The target was a bacterial Activator of Hsp90 ATPase homologue 1/2-like C-terminal domain-containing protein: MTTEKITILTAVNAKIEKVWQYYNQAQHIIHWNFATDEWCCPKVETDFIEGGKYLARMEAKDGSFGFDFEAVFDEIREPEWVAYTMGDGPRAEIEFREEGEKTVVKISFDPDQSHSREMQRDGWQAILNNFKKYAETH

The starting design was a 76-residue minibinder: GMTADEIIERFLRKVREEGLIAAYEDLREVFIENPEEALVREVAKRLMRILSEEYNPQNLAMAFTPIKQDVRAAQQ

In silico complex, binder last:
């Protein structure tokens, strides 16, 4: 059963080559891949090829919970497109488009039907906003 | 006040009877009335572990974080 994807976006004040590298390289992902300062991402492993595996370790700083975010890359078209499939089948698609001195990053993903769409949109957008901040200050 | 086991049983019953969104709202009320940090942490940890067998853990993390924030705000 397909459901309507949730779409979020941000404009990063950096050229597409930097944005692409900072979004997709493990050494950068560990610095931005969390929605709030109550969480951290202490480890990322990525085999950045089609069919390769992605793993990001997520941990609450208060010790209450931790989990692995896992995905398999479906499509990689450098520097403009990445798609991956998460755990049980939800898909995410990330588009990078350079507009002058900025890069627009648009993410469309399959939502979980058991949680509100608003919560999911806000969570994914918060992570993407954190990415923007990282890419613009490093 | 309520024990961790009592809160967890109440939450899981609410999930079965009314669904996950309603259960989160009820849990917020329970934590506001039983705000001890160790209890809140224990219940959240156990529920996330139980629920992660069926639900995406990133969404669980996104749901429980605001509840814990609301409890802390209510104590000020």
């Amino acid at each position: 059963m397909t459901t309507e994807k949730i779409t979020i976006l941000t404009a990063v004040n950096a050229k597409i080559e930097k944005v692409w590298q900072y979004y997709n390289q493990a050494q950068h992902i560990i610095h931005w891949n969390f929605a709030t300062d109550e969480w951290c991402c202490p480890k990322v492993e990525t085999d950045f090829i089609e069919g390769g595996k992605y793993l990001a370790r997520m941990e609450a700083k208060d010790g209450s919970f931790g989990f692995d975010f896992e995905a398999v890359f479906d499509e990689i078209r450098e520097p403009e497109w990445v798609a991956y499939t998460m755990g049980d089948g939800p898909r995410a698609e990330i588009e990078f488009r350079e507009e002058g001195e900025k890069t627009v990053v648009k993410i469309s993903f399959d939502p979980d039907q058991s949680h509100s769409r608003e919560m999911q949109r806000d969570g994914w957008q918060a992570i993407l906003n954190n990415f923007k901040k990282y890419a613009e200050t490093h | 006040g309520m024990t961790a086991d009592e809160i967890i049983e109440r939450f899981l019953r609410k999930v079965r009877e009314e669904g996950l969104i309603a259960a989160y709202e009820d849990l917020r009320e329970v934590f506001i009335e039983n705000p001890e940090e160790a209890l809140v942490r224990e219940v959240a940890k156990r529920l996330m572990r139980i629920l992660s067998e069926e639900y995406n853990p990133q969404n669980l993390a996104m749901a429980f974080t605001p509840i814990k924030q609301d409890v802390r705000a209510a104590q000020q």

The site combined aromatic target residues (Trp39, Phe65, Phe67), a helix bearing Met119 and Gly123, and a loop spanning Asp112 to Ser116. The binder met it chiefly through helix 4, supported by helices 2 and 3. All structures and binding effects described here were computed, not measured in a laboratory. Residues below belong to the binder unless assigned to the target.

The first mutant, p.Ala61Tyr + p.Ala63Trp, enlarged two helix 4 residues: Ala61 rested on target Trp39, and Ala63 grazed target His115 and Met119. For predicted binding, the pair was very harmful. No reliable binding arrangement emerged, perhaps because one or both rings lacked room.

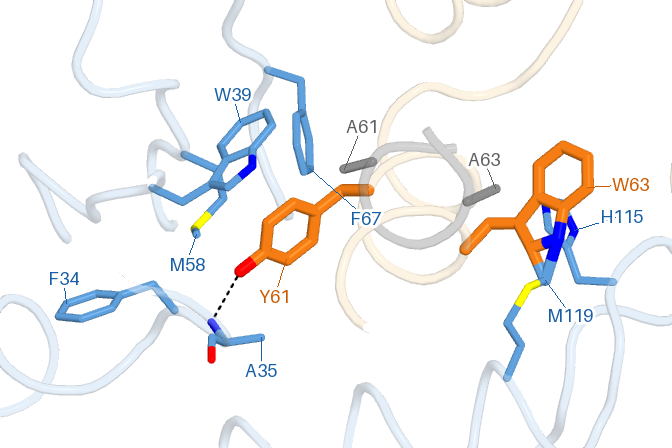
Mutations p.Ala61Tyr + p.Ala63Trp, with old side chains gray, new ones orange, and target residues, including Trp39, His115 and Met119, blue. These views use one predicted model apiece and draw its polar contacts as dashes; some don't hold up in repeat predictions, and the text doesn't count them.

Mutation p.Met62Phe replaced a helix 4 methionine lying against target Met119 and Gly123. With the starting design as the baseline, it greatly raised predicted affinity, and this mutant became the current lead. Phe62 kept those contacts and added target Ala35, Trp124 and Ile127, suggesting that its rigid ring filled this nonpolar hollow more fully.

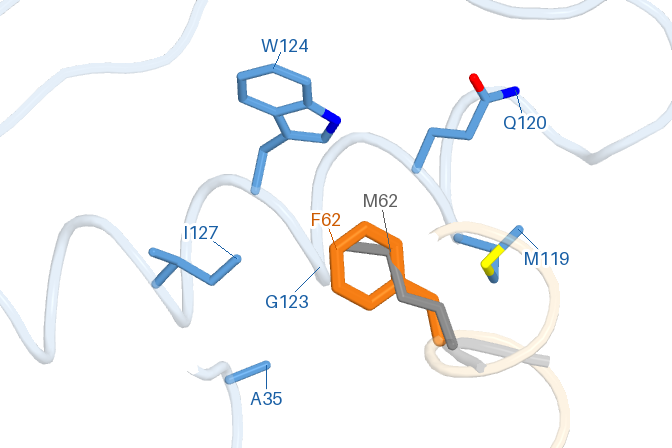
Mutation p.Met62Phe beside target Ala35, Met119, Gly123, Trp124 and Ile127.

In p.Ser52Gly + p.Tyr55Arg + p.Lys68Ile, the original serine touched target Phe65, the tyrosine touched target Ser114, and the lysine formed a salt bridge with target Asp62. When these mutations entered the current lead, predicted binding declined. Gly52 and Ile68 made no lasting contact, and Arg55 only brushed target Ser114. Lost packing and lost charge pairing could both have contributed.

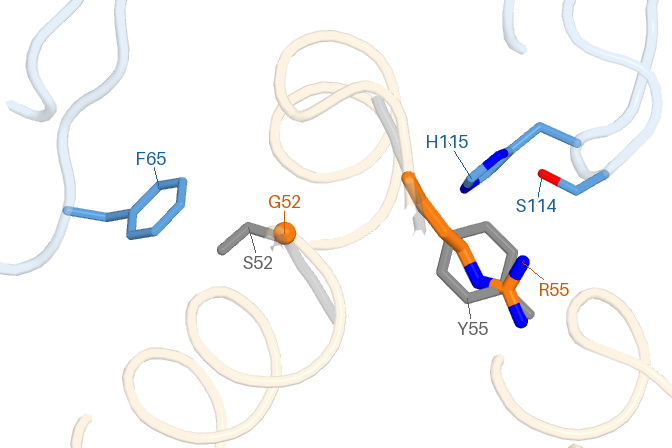
Mutations p.Ser52Gly + p.Tyr55Arg near target Phe65, Ser114 and His115.

Mutant p.Ala38Pro + p.Phe62Trp + p.Thr65Ser altered a noncontacting helix 3 alanine, the ring in the hollow, and a threonine hydrogen-bonded to target Trp39. Its predicted classification was strongly affinity-reducing. The complex could not be modelled with confidence. Proline may have disturbed the helix, or tryptophan may have been too large.

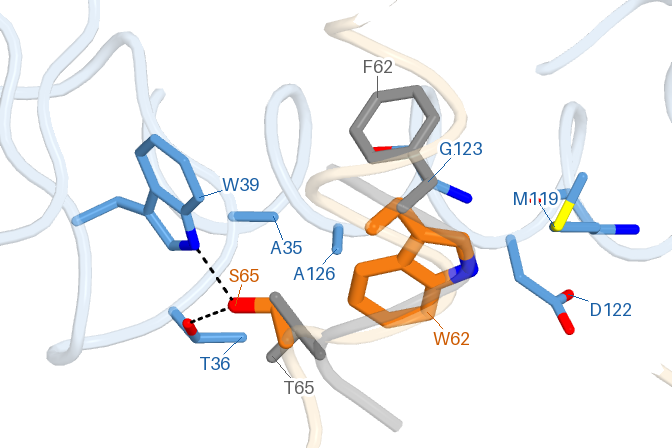
Mutations p.Phe62Trp + p.Thr65Ser near target Ala35, Trp39, Met119 and Gly123.

Mutation p.Phe62Tyr added a hydroxyl to the ring lying between target Ala35 and the target helix. For modelled binding, it was very harmful. Tyr62 retained the helix contacts but lost target Ala35, probably because a polar tip was costly to bury in nonpolar surroundings.

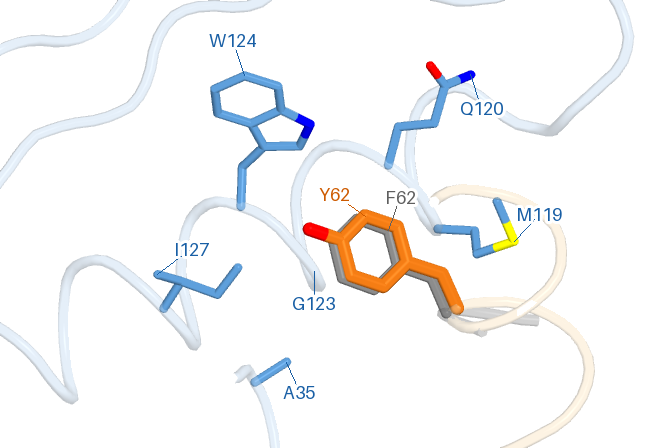
Mutation p.Phe62Tyr beside target Ala35, Gly123, Trp124 and Ile127.

In p.Ile21Glu + p.Asn59Leu, the outgoing helix 2 isoleucine touched target Ser116, while the helix 4 asparagine hydrogen-bonded to target Asp112 and lay against target His115, Met119 and Gln120. Relative to the current lead, the pair raised predicted affinity and was carried forward. Leu59 kept the same neighbours without the hydrogen bond, and Glu21 scarcely reached target Ser116. Leucine packing was a plausible cause, although neither mutation was tested alone.

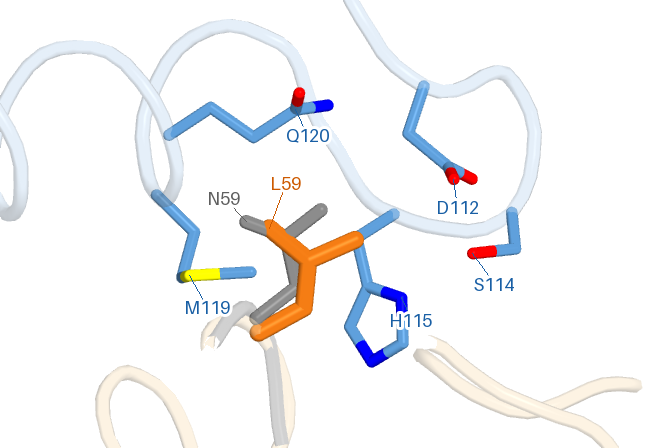
Mutation p.Asn59Leu among target Asp112, His115, Met119 and Gln120.

Mutant p.Glu21Ile + p.Tyr24Gln + p.Pro66Phe changed the glutamate grazing target Ser116, a tyrosine packed against and hydrogen-bonded to target His115, and a helix 4 proline without steady contact. On their introduction, predicted binding improved, and this mutant became the current lead. Ile21 covered target Ser114, His115 and Ser116, Gln24 only skimmed target His115, and Phe66 reached target Met119, Asp122 and Gly123. Added nonpolar contact probably helped, and removing proline may have steadied the helix.

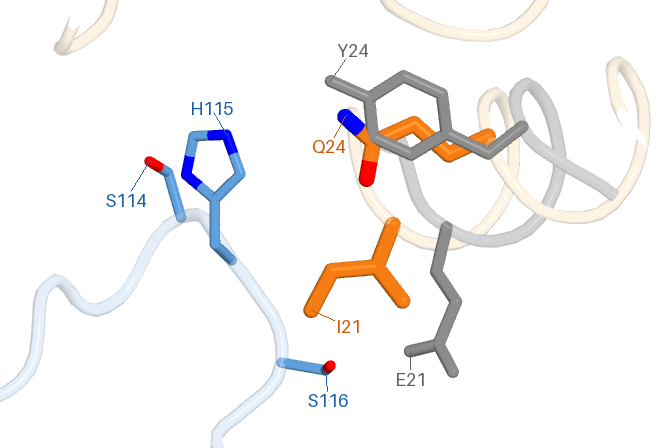
Mutations p.Glu21Ile + p.Tyr24Gln beside target Ser114, His115 and Ser116.

Mutation p.Phe66His exchanged the ring resting on target Met119, Asp122 and Gly123 for a smaller, polar one. The prediction classed it as affinity-reducing. His66 gained a hydrogen bond to target Asp122 but lost target Gly123, suggesting that nonpolar coverage mattered more here than a polar bond.

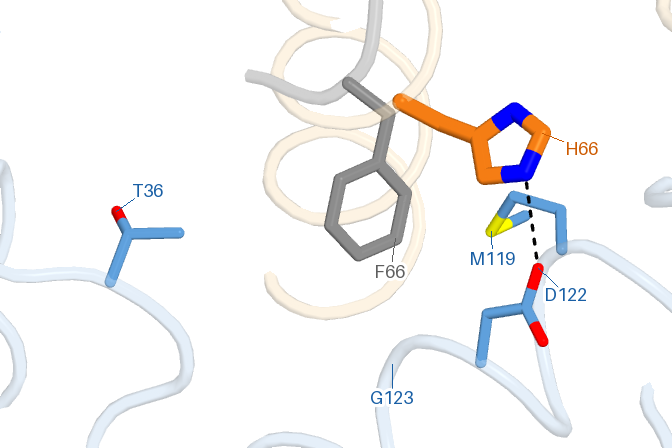
Mutation p.Phe66His beside target Met119, Asp122 and Gly123.

In p.Gln24Tyr + p.Met48Arg + p.Gln58Arg + p.Leu59Asn, the outgoing Gln24 grazed target His115, Met48 touched target Phe65, Gln58 touched target Phe67 and Phe69, and Leu59 met target Asp112, His115 and Gln120. For predicted binding, the set was inconsequential, and it was not kept. Tyr24 and Asn59 recovered their earlier hydrogen bonds, Arg48 bonded to target Ser64, and Arg58 added target Trp124. Packing lost elsewhere may have offset these gains.

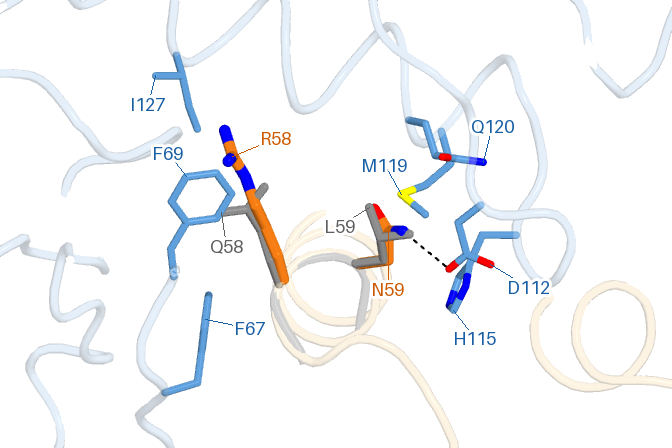
Mutations p.Gln58Arg + p.Leu59Asn near target Phe67, Phe69, Asp112 and His115.

Mutant p.Gln58Trp + p.Ala63Met enlarged the glutamine on target Phe67 and Phe69 and the alanine on target Met119. Predicted affinity stayed near baseline, leaving the current lead in place. Trp58 additionally reached target Met58 and Ile127, and Met63 met target His115. However, Thr65 lost its hydrogen bond to target Trp39, so the bulk seemed merely to trade contacts.

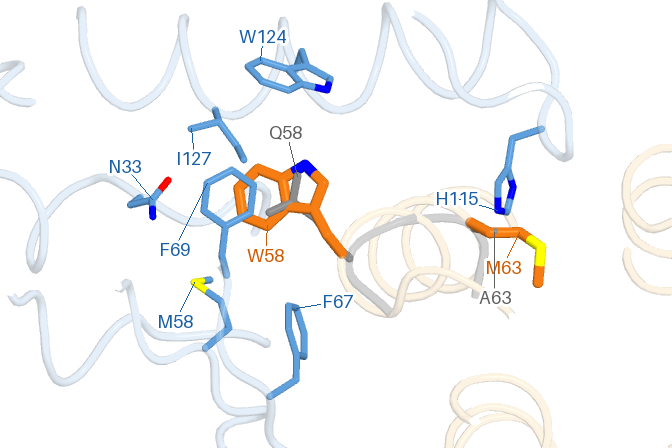
Mutations p.Gln58Trp + p.Ala63Met near target Met58, Phe67, Phe69, His115 and Ile127.

Mutant p.Phe62Met + p.Arg72Trp replaced the ring touching target Ala35, Met119, Gly123 and Ile127, and an arginine salt-bridged to target Glu38. When both entered the current lead, modelled binding held steady, and neither was retained. Met62 touched only target Gly123, and Trp72 found no stable partner. The contacts did not explain this tolerance, though Phe66 may have lessened reliance on Phe62.

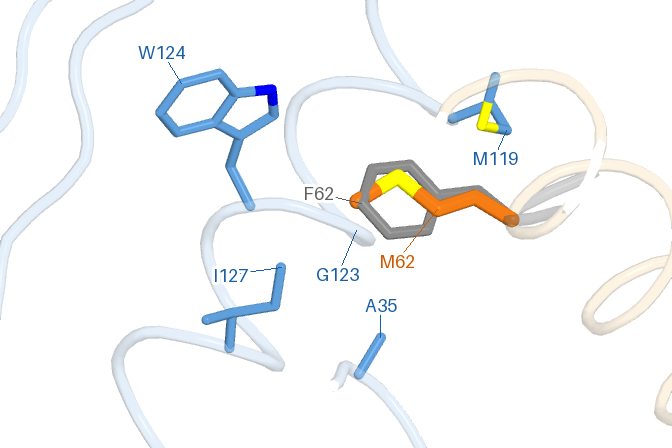
Mutation p.Phe62Met beside target Ala35, Met119, Gly123 and Ile127.

In p.Tyr55Ala + p.Leu59Gln + p.Ala63Ile, the original loop tyrosine leaned on target Ser114, the leucine on target Asp112, His115 and Gln120, and the alanine on target Met119. The computed classification was strongly affinity-reducing. No dependable complex emerged. Weaker packing along the target loop and crowding by the branched isoleucine were both possible causes.

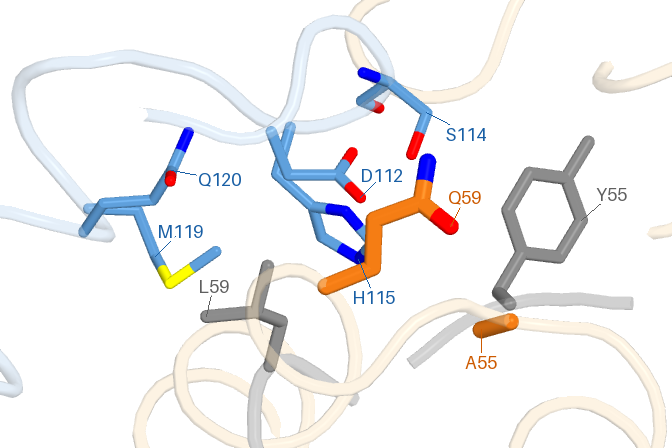
Mutations p.Tyr55Ala + p.Leu59Gln, overlaid on the earlier design's pose, near target Asp112, Ser114, His115 and Gln120.

Mutant p.Met48Trp + p.Phe62Leu + p.Thr65Asn + p.Arg72Lys changed the methionine on target Phe65, the ring in the hollow, the threonine engaging target Thr36 and Trp39, and the arginine paired with target Glu38. For predicted binding, the combination was very harmful. Trp48 spread across target Phe65, Gly66 and Phe67, but Leu62 missed target Ala35 and Ile127, Asn65 made only glancing contact, and Lys72 formed no salt bridge. Losses along helix 4 probably accumulated.

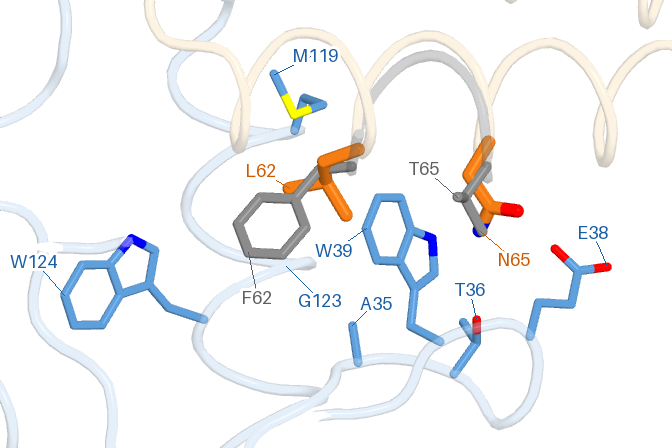
Mutations p.Phe62Leu + p.Thr65Asn near target Ala35, Thr36, Trp39, Met119 and Gly123.

Mutant p.Leu59His + p.Ala61Phe + p.Thr65Trp + p.Phe66Glu resurfaced helix 4. Leu59 had contacted target Asp112, His115 and Gln120; Ala61, target Trp39 and Phe67; Thr65, target Thr36 and Trp39; and Phe66, the target helix. Against the current lead, the set sharply lowered predicted affinity. His59 hydrogen-bonded to target Asp112 and Trp124, and Phe61 and Trp65 packed broadly around target Trp39 and Phe65, but Glu66 hardly reached target Met119. Losing Phe66, placing an acid near target Asp122, or crowding may have outweighed the additions.

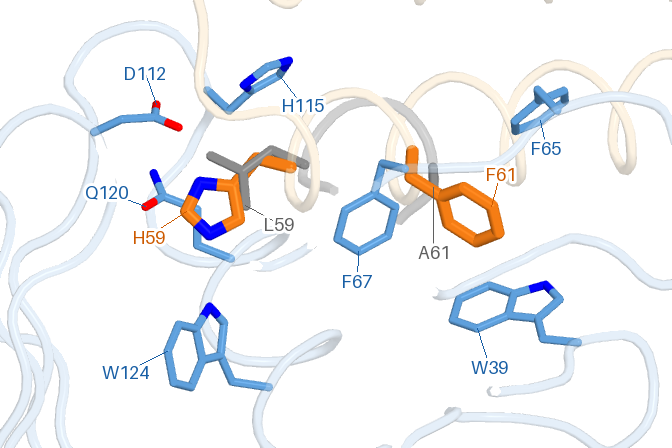
Mutations p.Leu59His + p.Ala61Phe near target Trp39, Phe65, Phe67, Asp112 and Trp124.

Mutant p.Phe66Thr + p.Lys68Val removed the ring on target Met119, Asp122 and Gly123 and a lysine by then paired with target Glu38. With these mutations introduced, predicted binding declined. Neither replacement maintained a target contact, presumably because both were too short.

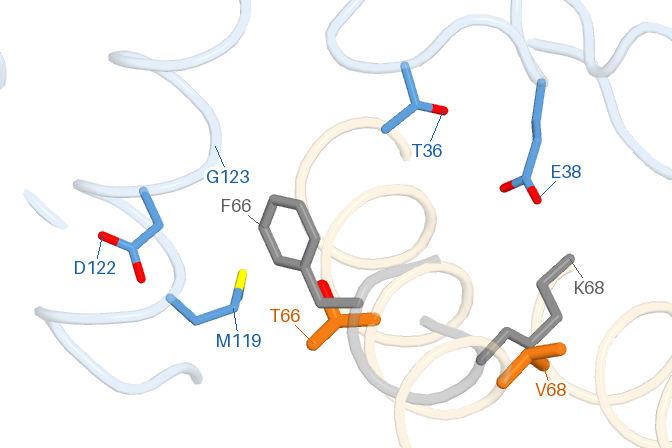
Mutations p.Phe66Thr + p.Lys68Val near target Glu38, Met119, Asp122 and Gly123.

In p.Phe31Leu + p.Leu39Val + p.Glu54Arg + p.Thr65Ser, the first three positions lay in helices 2 and 3 without steady target contact, while Thr65 touched target Thr36 and hydrogen-bonded to target Trp39. Predicted to be affinity-enhancing, this mutant became the current lead. Ser65 hydrogen-bonded instead to target Thr36 and Glu38, and Asn56 gained a bond to target Asp88. These bonds may have helped, although the other mutations, still out of contact, could have acted indirectly.

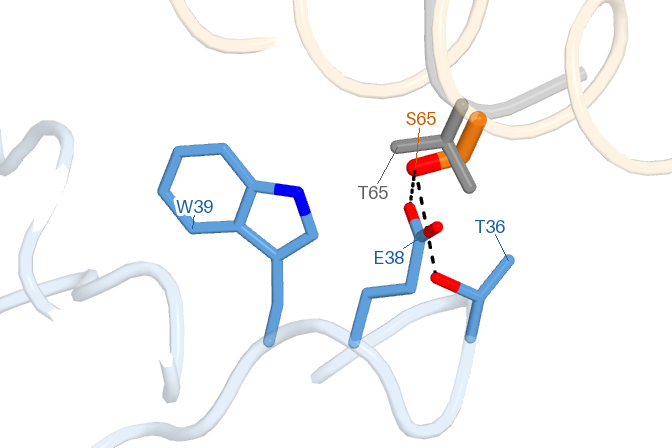
Mutation p.Thr65Ser beside target Thr36, Glu38 and Trp39.

Mutation p.Tyr55Phe removed the hydroxyl from the ring resting on target Ser114. For predicted binding, it was inconsequential, and tyrosine stayed. Phe55 made the same contact, suggesting that the hydroxyl contributed little.

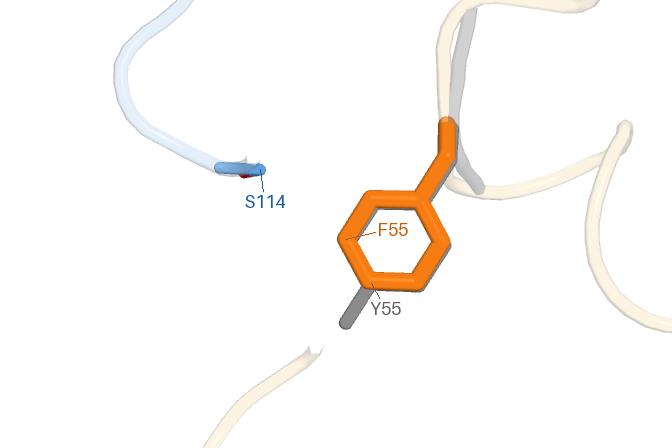
Mutation p.Tyr55Phe beside target Ser114.

The best design overall carried p.Tyr24Gln + p.Phe31Leu + p.Leu39Val + p.Glu54Arg + p.Asn59Leu + p.Met62Phe + p.Thr65Ser + p.Pro66Phe. It had a confidently modelled interface and was predicted to bind far better than the start: GMTADEIIERFLRKVREEGLIAAQEDLREVLIENPEEAVVREVAKRLMRILSERYNPQLLAFAFSFIKQDVRAAQQ

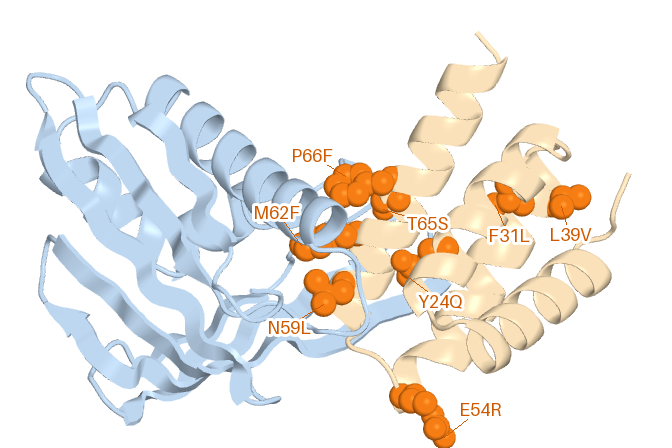
The final complex, with the target pale blue, the binder pale orange, and side chains differing from the start as orange spheres.

Against this target, the predictions favored an interface carried by helix 4, with phenylalanines at positions 62 and 66 covering the target helix around Gly123. Around them, the favored design placed Leu59 against target His115 and Gln120, alanines at 61 and 63, a small hydrogen-bonding residue at 65, and Lys68 opposite target Glu38. Ile21 and an aromatic ring at 55 lined the target loop at Ser114, while Met48 and Ser52 met target Phe65. Most of these supporting preferences came from combined mutations and remained tentative.

The clearest choices to avoid were polar rings, namely tyrosine at 62 and histidine at 66. Tryptophan or leucine at 62, aromatic residues at 61 and removal of Lys68 appeared only in combinations predicted to bind worse, whereas methionine at 62 was tolerated in one later background. Overall, the predictions favored well-fitted nonpolar side chains over simply adding bulk or hydrogen bonds.